The target was the autoproteolytic subunit of translesion error-prone DNA polymerase V from Spirochaetales, or possibly one domain of it: MNELHIPFFLETVSCGFPSPAQDSREDSLDFNALLFKHKANTYCLRCSGDSMKMKGIFSGDILVVDRSLRAKHGDVIVAEVGGSFTVKTLLIKGGKVILHAENPDFSDIHMAQEEELVLFGVVTAVVRSLR

The starting design was a 94-residue minibinder: GELEELIEEVKEASEELQENPDPTLEDVEDVLDAIDALIEEAEGVEIGIRNIKLKPVKDEDGEKRLRVIATLYIQEKNGDKETELELDVTAKVN

Folding the sequences together gives this model.
């Protein structure tokens, strides 16, 4: 894969109140390296629905999913339950497996005894075009 | 060579875990972490963990356990040979 290098300014910009301007220092950012650390096992999926809205994941977003990462408690994951794929926060506690929605308008999915959860991969980044 | 050594390391780790008569979820995670470390060091091969499945179950005494199923695969990058190993462990939870 060819490298893609993007100029990267070391100063932060305020997303709230304005802050004094500072000298820019330019560096190079390789977006492939930033987003796709395990390229052979990384997939992009488009998200549909609002169940992860409070995590900053909105309908239409592109999810960067790394299948080489093993999902752990607290990860945002893509999983298959009952033949359907979904995006949730994985909670494993006291023998319970819960797919937690990051939106209070949505219910969690509690895995029943003998119900199988198939973990597809861990969501490592969200990409959203604002234009 | 190095491929056969990597395959044997993955096999030994998987077998030790599956031969454990009373594994904990931490025992499972430790083995999977060790395999993940081999994935990062492998050259000339593709190693991975796929089809991870989690299934809440109960043992004969009614105690909660978590069944962890995963497929470990090892493939030469320039070859057609692929080795798959299934890990299937029912682990104690707190």
């Amino acid at each position: 894969m060819n490298e893609l290098h993007i100029p990267f300014f070391l100063e932060t910009v305020s997303c709230g109140f304005p802050s004094p301007a500072q000298d820019s220092r330019e560096d190079s950012l390789d977006f492939n390296a930033l987003l796709f650390k395990h390229k052979a096992n990384t997939y992009c999926l488009r998200c549909s629905g609002d169940s992860m809205k409070m995590k900053g994941i909105f309908s239409g977003d592109i999810l960067v999913v790394d299948r080489s990462l093993r999902a752990k408690h607290g990860d945002v994951i893509v999983a298959e339950v009952g033949g359907s794929f979904t995006v949730k926060t994985l909670l494993i506690k006291g023998g319970k497996v819960i797919l937690h929605a990051e939106n209070p308008d949505f219910s969690d999915i509690h895995m029943a005894q003998e119900e199988e959860l198939v973990l597809f991969g861990v969501v490592t980044a969200v990409v959203r075009s604002l234009r | 060579g190095e491929l056969e050594e990597l395959i044997e390391e993955v096999k030994e780790a998987s077998e030790e875990l599956q031969e454990n008569p009373d594994p904990t979820l931490e025992d499972v995670e430790d083995v999977l972490d060790a395999i993940d470390a081999l994935i990062e060091e492998a050259e000339g091969v593709e190693i991975g963990i796929r089809n991870i499945k989690l299934k809440p179950v109960k043992d004969e005494d009614g105690e909660k356990r978590l069944r962890v199923i995963a497929t470990l695969y090892i493939q030469e990058k320039n070859g057609d040979k692929e080795t798959e190993l299934e890990l299937d462990v029912t682990a104690k939870v707190n």

The binder's second strand paired with the target's backbone between Glu114 and Leu119, beside hydrophobic target residues including Val97 and Met111. Its second helix faced the target's positively charged Arg70 and Lys72. All structures and outcomes here came from computation, not experiment.

## Variant 1: K58R/K64E/L87M

The K58R/K64E/L87M variant was predicted to bind far more tightly than the start. Binder Lys64 had sat near the like-charged target Lys96, and Glu64 turned that likely repulsion into a salt bridge. Arg58 made a backbone hydrogen bond to target Gln113, while Met87 had no lasting contact. The charge reversal was a plausible contributor, though not isolated. This variant became the current lead.

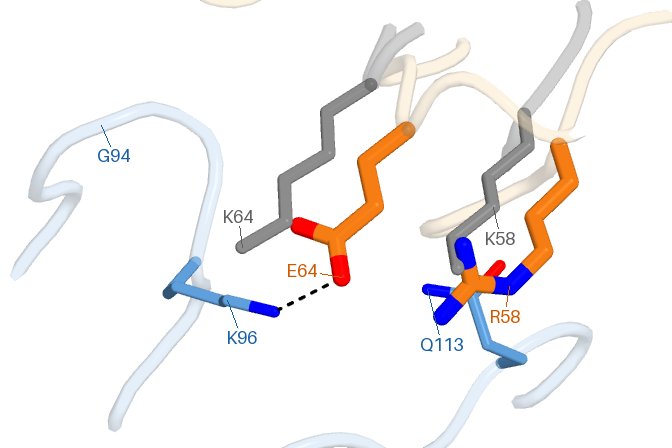
K58R and K64E near target Gly94, Lys96 and Gln113, with old side chains gray, new ones orange and target residues blue. Each close-up shows one of several predicted models, with close polar atoms joined by dashes; only those that persist from model to model count as bonds in the text.

## Variant 2: E29R/D36N/R50G/I52K

The swaps E29R/D36N/R50G/I52K brought a large decline in predicted binding. The variant could not be placed reliably. All the replaced residues had contacted target Arg70, Glu29 and Asp36 through salt bridges, so removing acids and adding new bases there probably hurt.

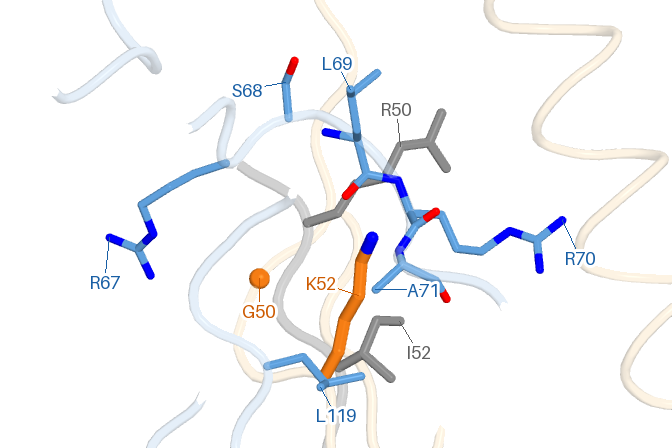
I52K and R50G, overlaid on the earlier pose, with target Arg67 to Ala71 and Leu119.

## Variant 3: L6K/I52Q/V57Q/Y73F

Consider L6K/I52Q/V57Q/Y73F, which improved predicted binding. In a binder loop, Gln52 kept isoleucine's contacts with target Arg70 and Leu119, and its amide added a hydrogen bond to the Ala71 backbone. Gln57 gained a hydrogen bond to target Glu114, and Phe73 settled against target Ser68. Lys6 stayed off the interface. All four swaps were carried into the new lead.

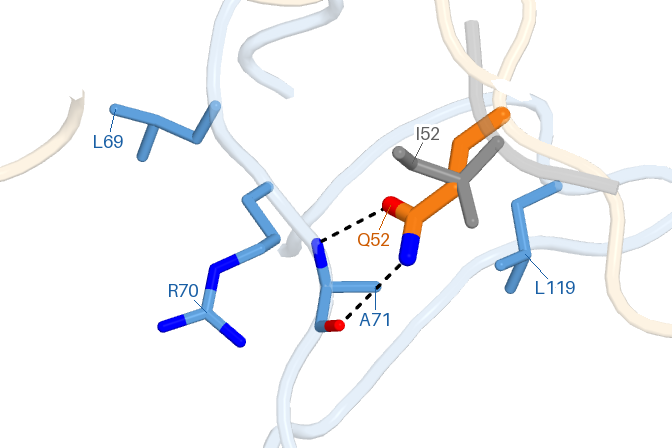
I52Q with target Leu69, Arg70, Ala71 and Leu119.

## Variant 4: L54I/R65P/I69Q

Against the current lead, L54I/R65P/I69Q was predicted to bind far more weakly. On the second strand, Leu54 had nestled among target Leu90, Ile92, Val97 and Leu119; of these, Ile54 reached only Leu119. Binder positions 65 and 69 had only grazed the target, but proline, which lacks a backbone NH, may have disturbed the third strand.

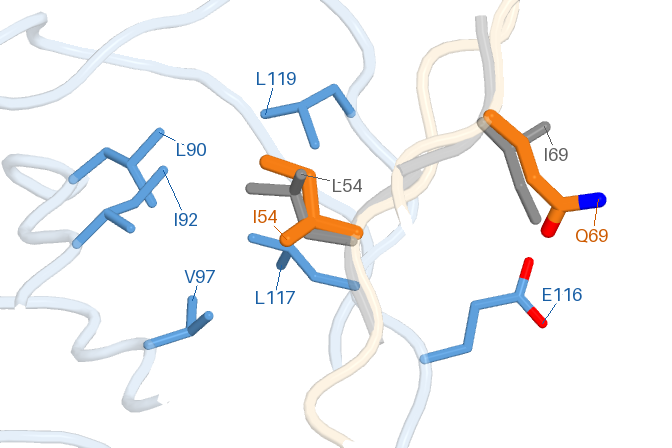
L54I and I69Q with target Leu90, Ile92, Val97, Glu116 and Leu119.

## Variant 5: Q52S/I69S

With Q52S/I69S, the computed outcome was a decline in binding. Ser52 kept the backbone pairing with target Leu119 but lost Arg70 and Ala71, presumably being too short to reach them. Ser69 gave up only a marginal contact with target Glu116.

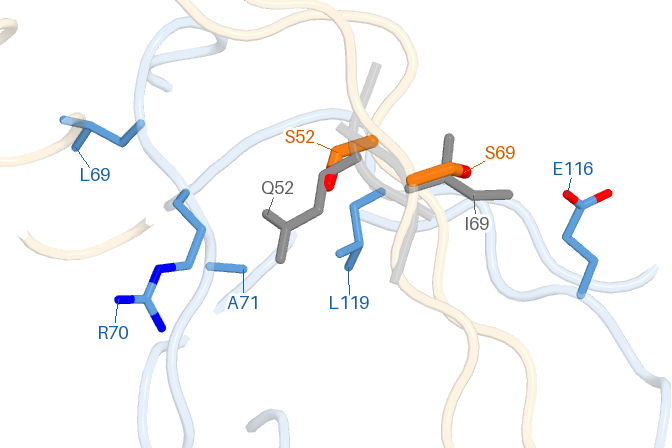
Q52S and I69S with target Arg70, Ala71, Glu116 and Leu119.

## Variant 6: E46D/I49V

Next came E46D/I49V, which left predicted binding about the same. On the first strand, Val49 preserved the backbone bond to target Ser68 and the packing against Arg70. Asp46 lost glutamate's hydrogen bond to target Asn41, suggesting that bond mattered little. The current lead stayed.

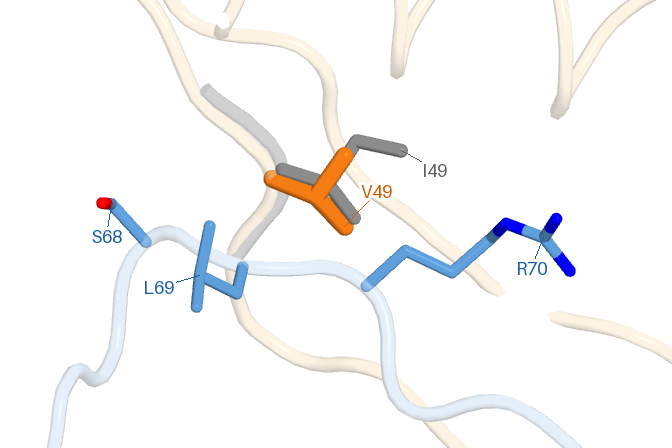
I49V with target Ser68, Leu69 and Arg70.

## Variant 7: E46V/L54A

The E46V/L54A variant was modelled as binding more weakly than the current lead. Ala54 retained the backbone bond to target Leu117, but its methyl group made none of leucine's hydrophobic contacts. Val46 lost target Asn41, a loss tolerated in variant 6, so position 54 was the likelier cause.

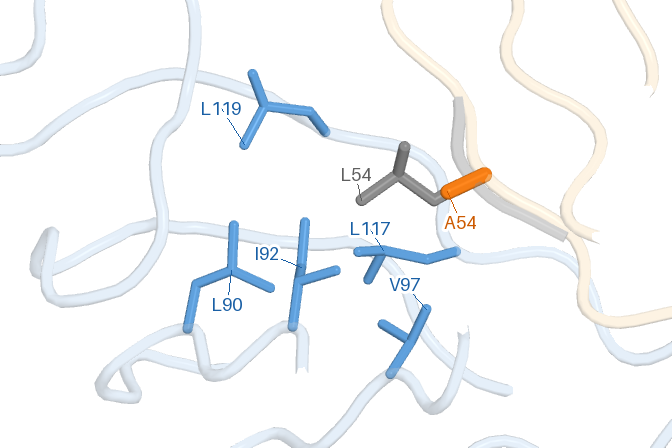
L54A with target Leu90, Ile92, Val97, Leu117 and Leu119.

## Variant 8: L54D/P56Y/R58N/E64D

After L54D/P56Y/R58N/E64D, predicted binding fell steeply. No trustworthy complex emerged, leaving only the old contacts as clues. Asp54 would have put a charge into the hydrophobic patch, and Tyr56 may have been too bulky where proline had rested against target Val97 and Met111.

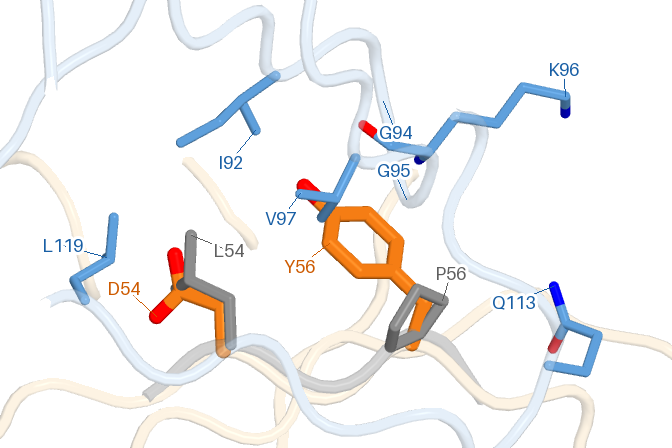
P56Y and L54D, overlaid on the earlier pose, with target Ile92, Val97, Gln113 and Leu119.

## Variant 9: L25A/L54S/Q57M/L66F

Take L25A/L54S/Q57M/L66F, which greatly worsened computed binding. The binder's placement was uncertain. Small, polar Ser54 probably could not replace leucine's packing, and Met57 lacked the amide that had bonded to target Glu114. Phe66 may also have crowded target Ile92 and Val97, which Leu66 had only brushed.

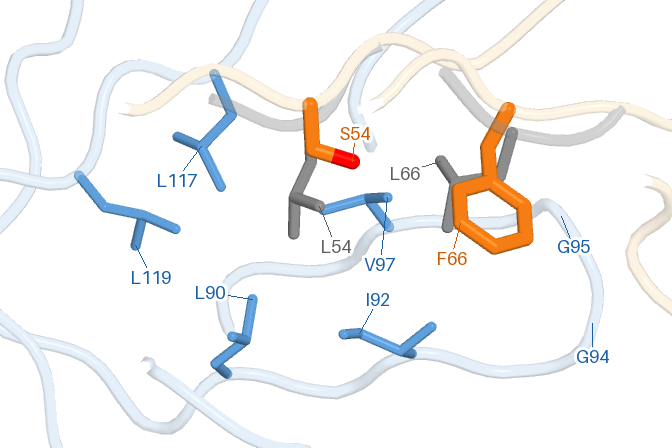
L54S and L66F with target Leu90, Ile92, Gly94, Gly95 and Val97.

## Variant 10: D33T/I39V/E46N/E64Y

The D33T/I39V/E46N/E64Y variant and the current lead were predicted to bind about equally. Thr33 lost a salt bridge to target Arg70, but binder Glu29 formed one, perhaps compensating. Tyr64 lay against target Lys96 without a salt bridge, hinting that avoiding repulsion there mattered more than pairing charges. Val39 and Asn46 made little or no contact. None of the swaps was kept.

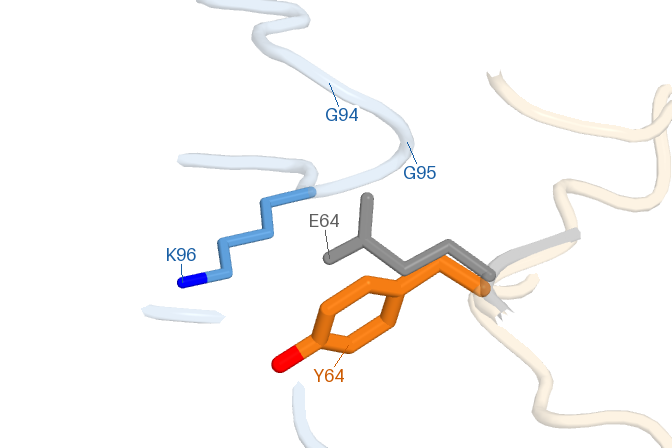
E64Y with target Gly94, Gly95 and Lys96.

## Variant 11: K11L/I49L

The swaps K11L/I49L produced an improvement in predicted binding. The contacts did not clearly explain it: Leu11 lay off the interface, and Leu49 met target Ser68 and Arg70 as isoleucine had. Binder Gln52 traded packing against target Ala71 for a hydrogen bond to the Leu69 backbone, and Leu54 lost target Leu119. This variant became the current lead.

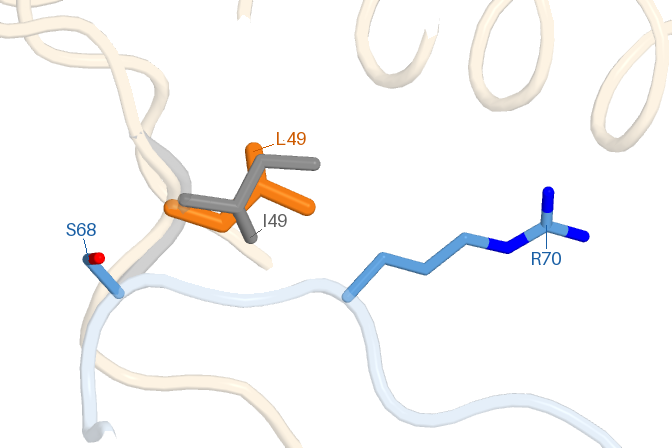
I49L with target Ser68 and Arg70.

## Variant 12: I39L/L49D/Q52F/L54Y

Consider I39L/L49D/Q52F/L54Y, which worsened modelled binding. Asp49 gained a salt bridge to target Arg67 but lost the backbone pairing with Ser68. Phe52 could not make glutamine's side-chain hydrogen bonds, Tyr54 no longer met target Leu90 or Val97, and Leu39 had no lasting contact. Together, the losses apparently outweighed the gains.

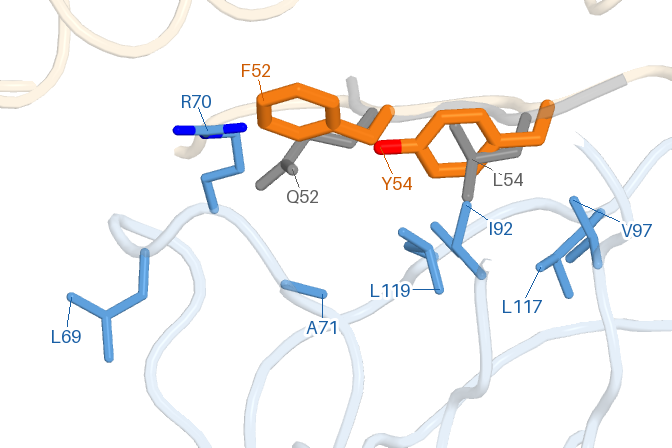
L54Y and Q52F with target Leu69 to Ala71, Ile92, Val97 and Leu119.

## Variant 13: E46H/L54N

Compared with the current lead, E46H/L54N was expected to bind far more weakly. No dependable binding arrangement was found. Glu46 had only skimmed the target, so the likelier problem was asparagine's polar amide facing the hydrophobic patch.

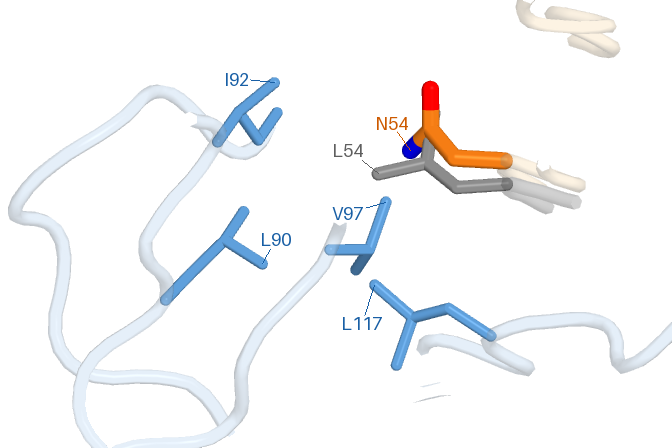
L54N with target Leu90, Ile92, Val97 and Leu117.

## Variant 14: L49A/K55F/L66Y

For L49A/K55F/L66Y, the prediction was a large decline in binding. The modelled complex was too uncertain to read. Ala49 would have offered target Arg70 less surface, Phe55 could not keep lysine's salt bridge to target Glu114, and Tyr66 added bulk near target Val97. Any of these could have contributed.

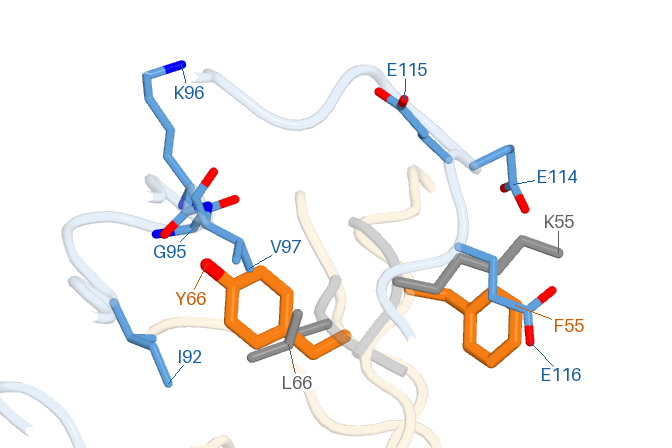
L66Y and K55F with target Ile92, Val97, Glu114 and Glu116.

## Variant 15: L32E/K55M/R58K/L66G

Then came L32E/K55M/R58K/L66G, which sharply weakened predicted binding. The binder found no convincing position. The swaps removed the leucine lying against target Arg70 and the charge paired with target Glu114, while flexible Gly66 may have loosened the binder's third strand.

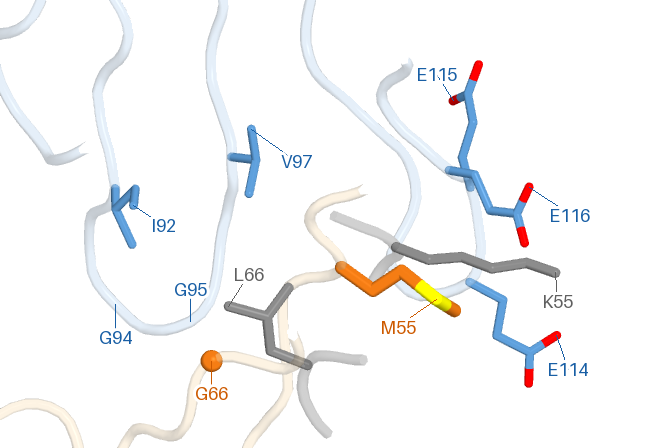
K55M and L66G with target Ile92, Val97, Glu114 and Glu116.

## Variant 16: G48A/K55F

The G48A/K55F variant was computed to bind more weakly than the current lead. Phe55 still touched target Glu116 but lost the salt bridge to Glu114, suggesting that this acidic stretch preferred a positive partner. Ala48 also gained packing against target Ser68 as binder Phe73 lost it, so either swap could have mattered.

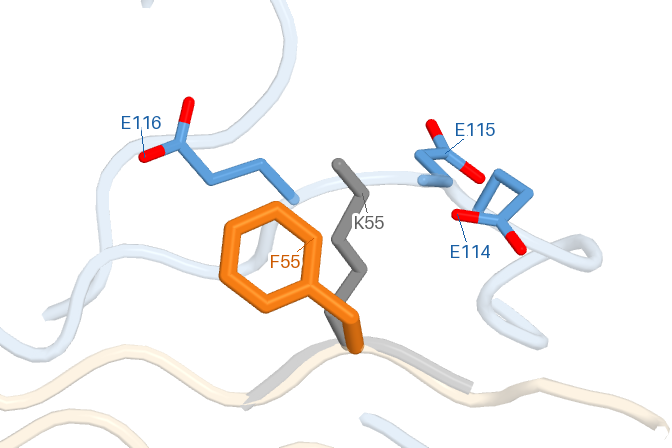
K55F with target Glu114, Glu115 and Glu116.

## Variant 17: D36E/F73Y

The swaps D36E/F73Y led to a decline in predicted binding. Asp36 had bridged target Arg70 and Lys72, whereas the longer Glu36 held only Lys72, so geometry may have mattered as well as charge. Tyr73 stayed against target Ser68 and added a hydrogen bond to Asn41.

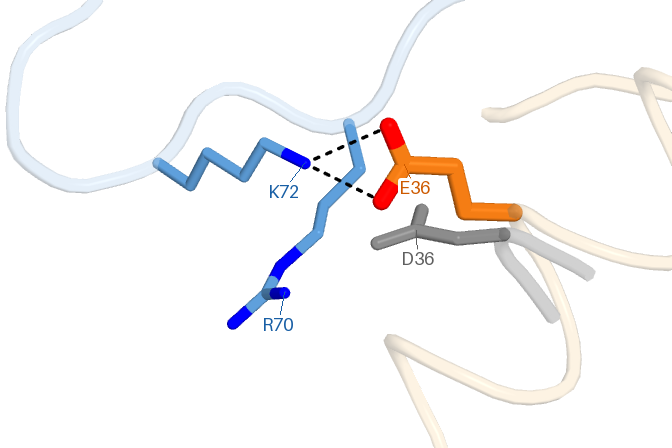
D36E with target Arg70 and Lys72.

## What the predictions favored

The best design was variant 11, carrying L6K/K11L/I49L/I52Q/V57Q/K58R/K64E/Y73F/L87M. It had a confidently modelled interface and was predicted to bind far better than the start.

Its sequence was: GELEEKIEEVLEASEELQENPDPTLEDVEDVLDAIDALIEEAEGVEIGLRNQKLKPQRDEDGEERLRVIATLFIQEKNGDKETELEMDVTAKVN

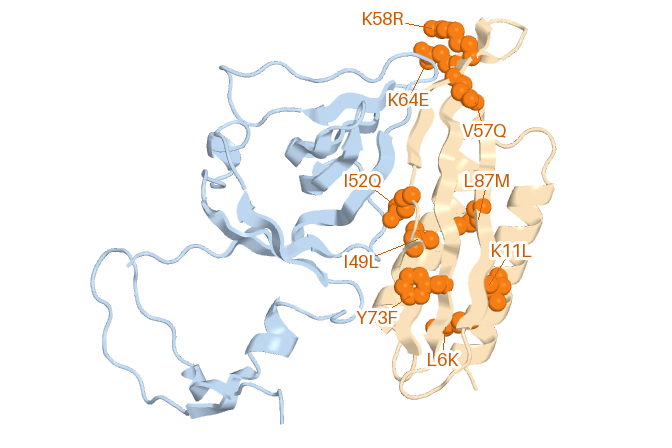
The final complex, with the target pale blue, the binder pale orange and side chains that differ from the start as orange spheres.

The predictions favored a binder strand paired with the target's backbone from Glu114 to Leu119, with Leu54 reaching into the patch formed by target Leu90, Ile92, Val97 and Leu117. Every variant replacing that leucine fared worse, whether the substitute was smaller, differently branched, aromatic or polar, although each carried other swaps. Alongside it, the best design placed Lys53 and Lys55 against target Glu116 and Glu114, Pro56 against Val97 and Met111, and Gln57 and Arg58 along Gln113 and Glu114.

Around target Arg70, the favored binder offered Leu32 and Leu49 for packing, Gln52 for hydrogen bonds to the target's loop backbone, and acids on the second helix, notably Asp36. Opposite target Lys96, position 64 accepted glutamate or tyrosine. The predictions argued against adding positive charge beside these basic target residues, removing it at binder position 55, or putting proline or glycine into the third strand, and most consistently against giving up Leu54.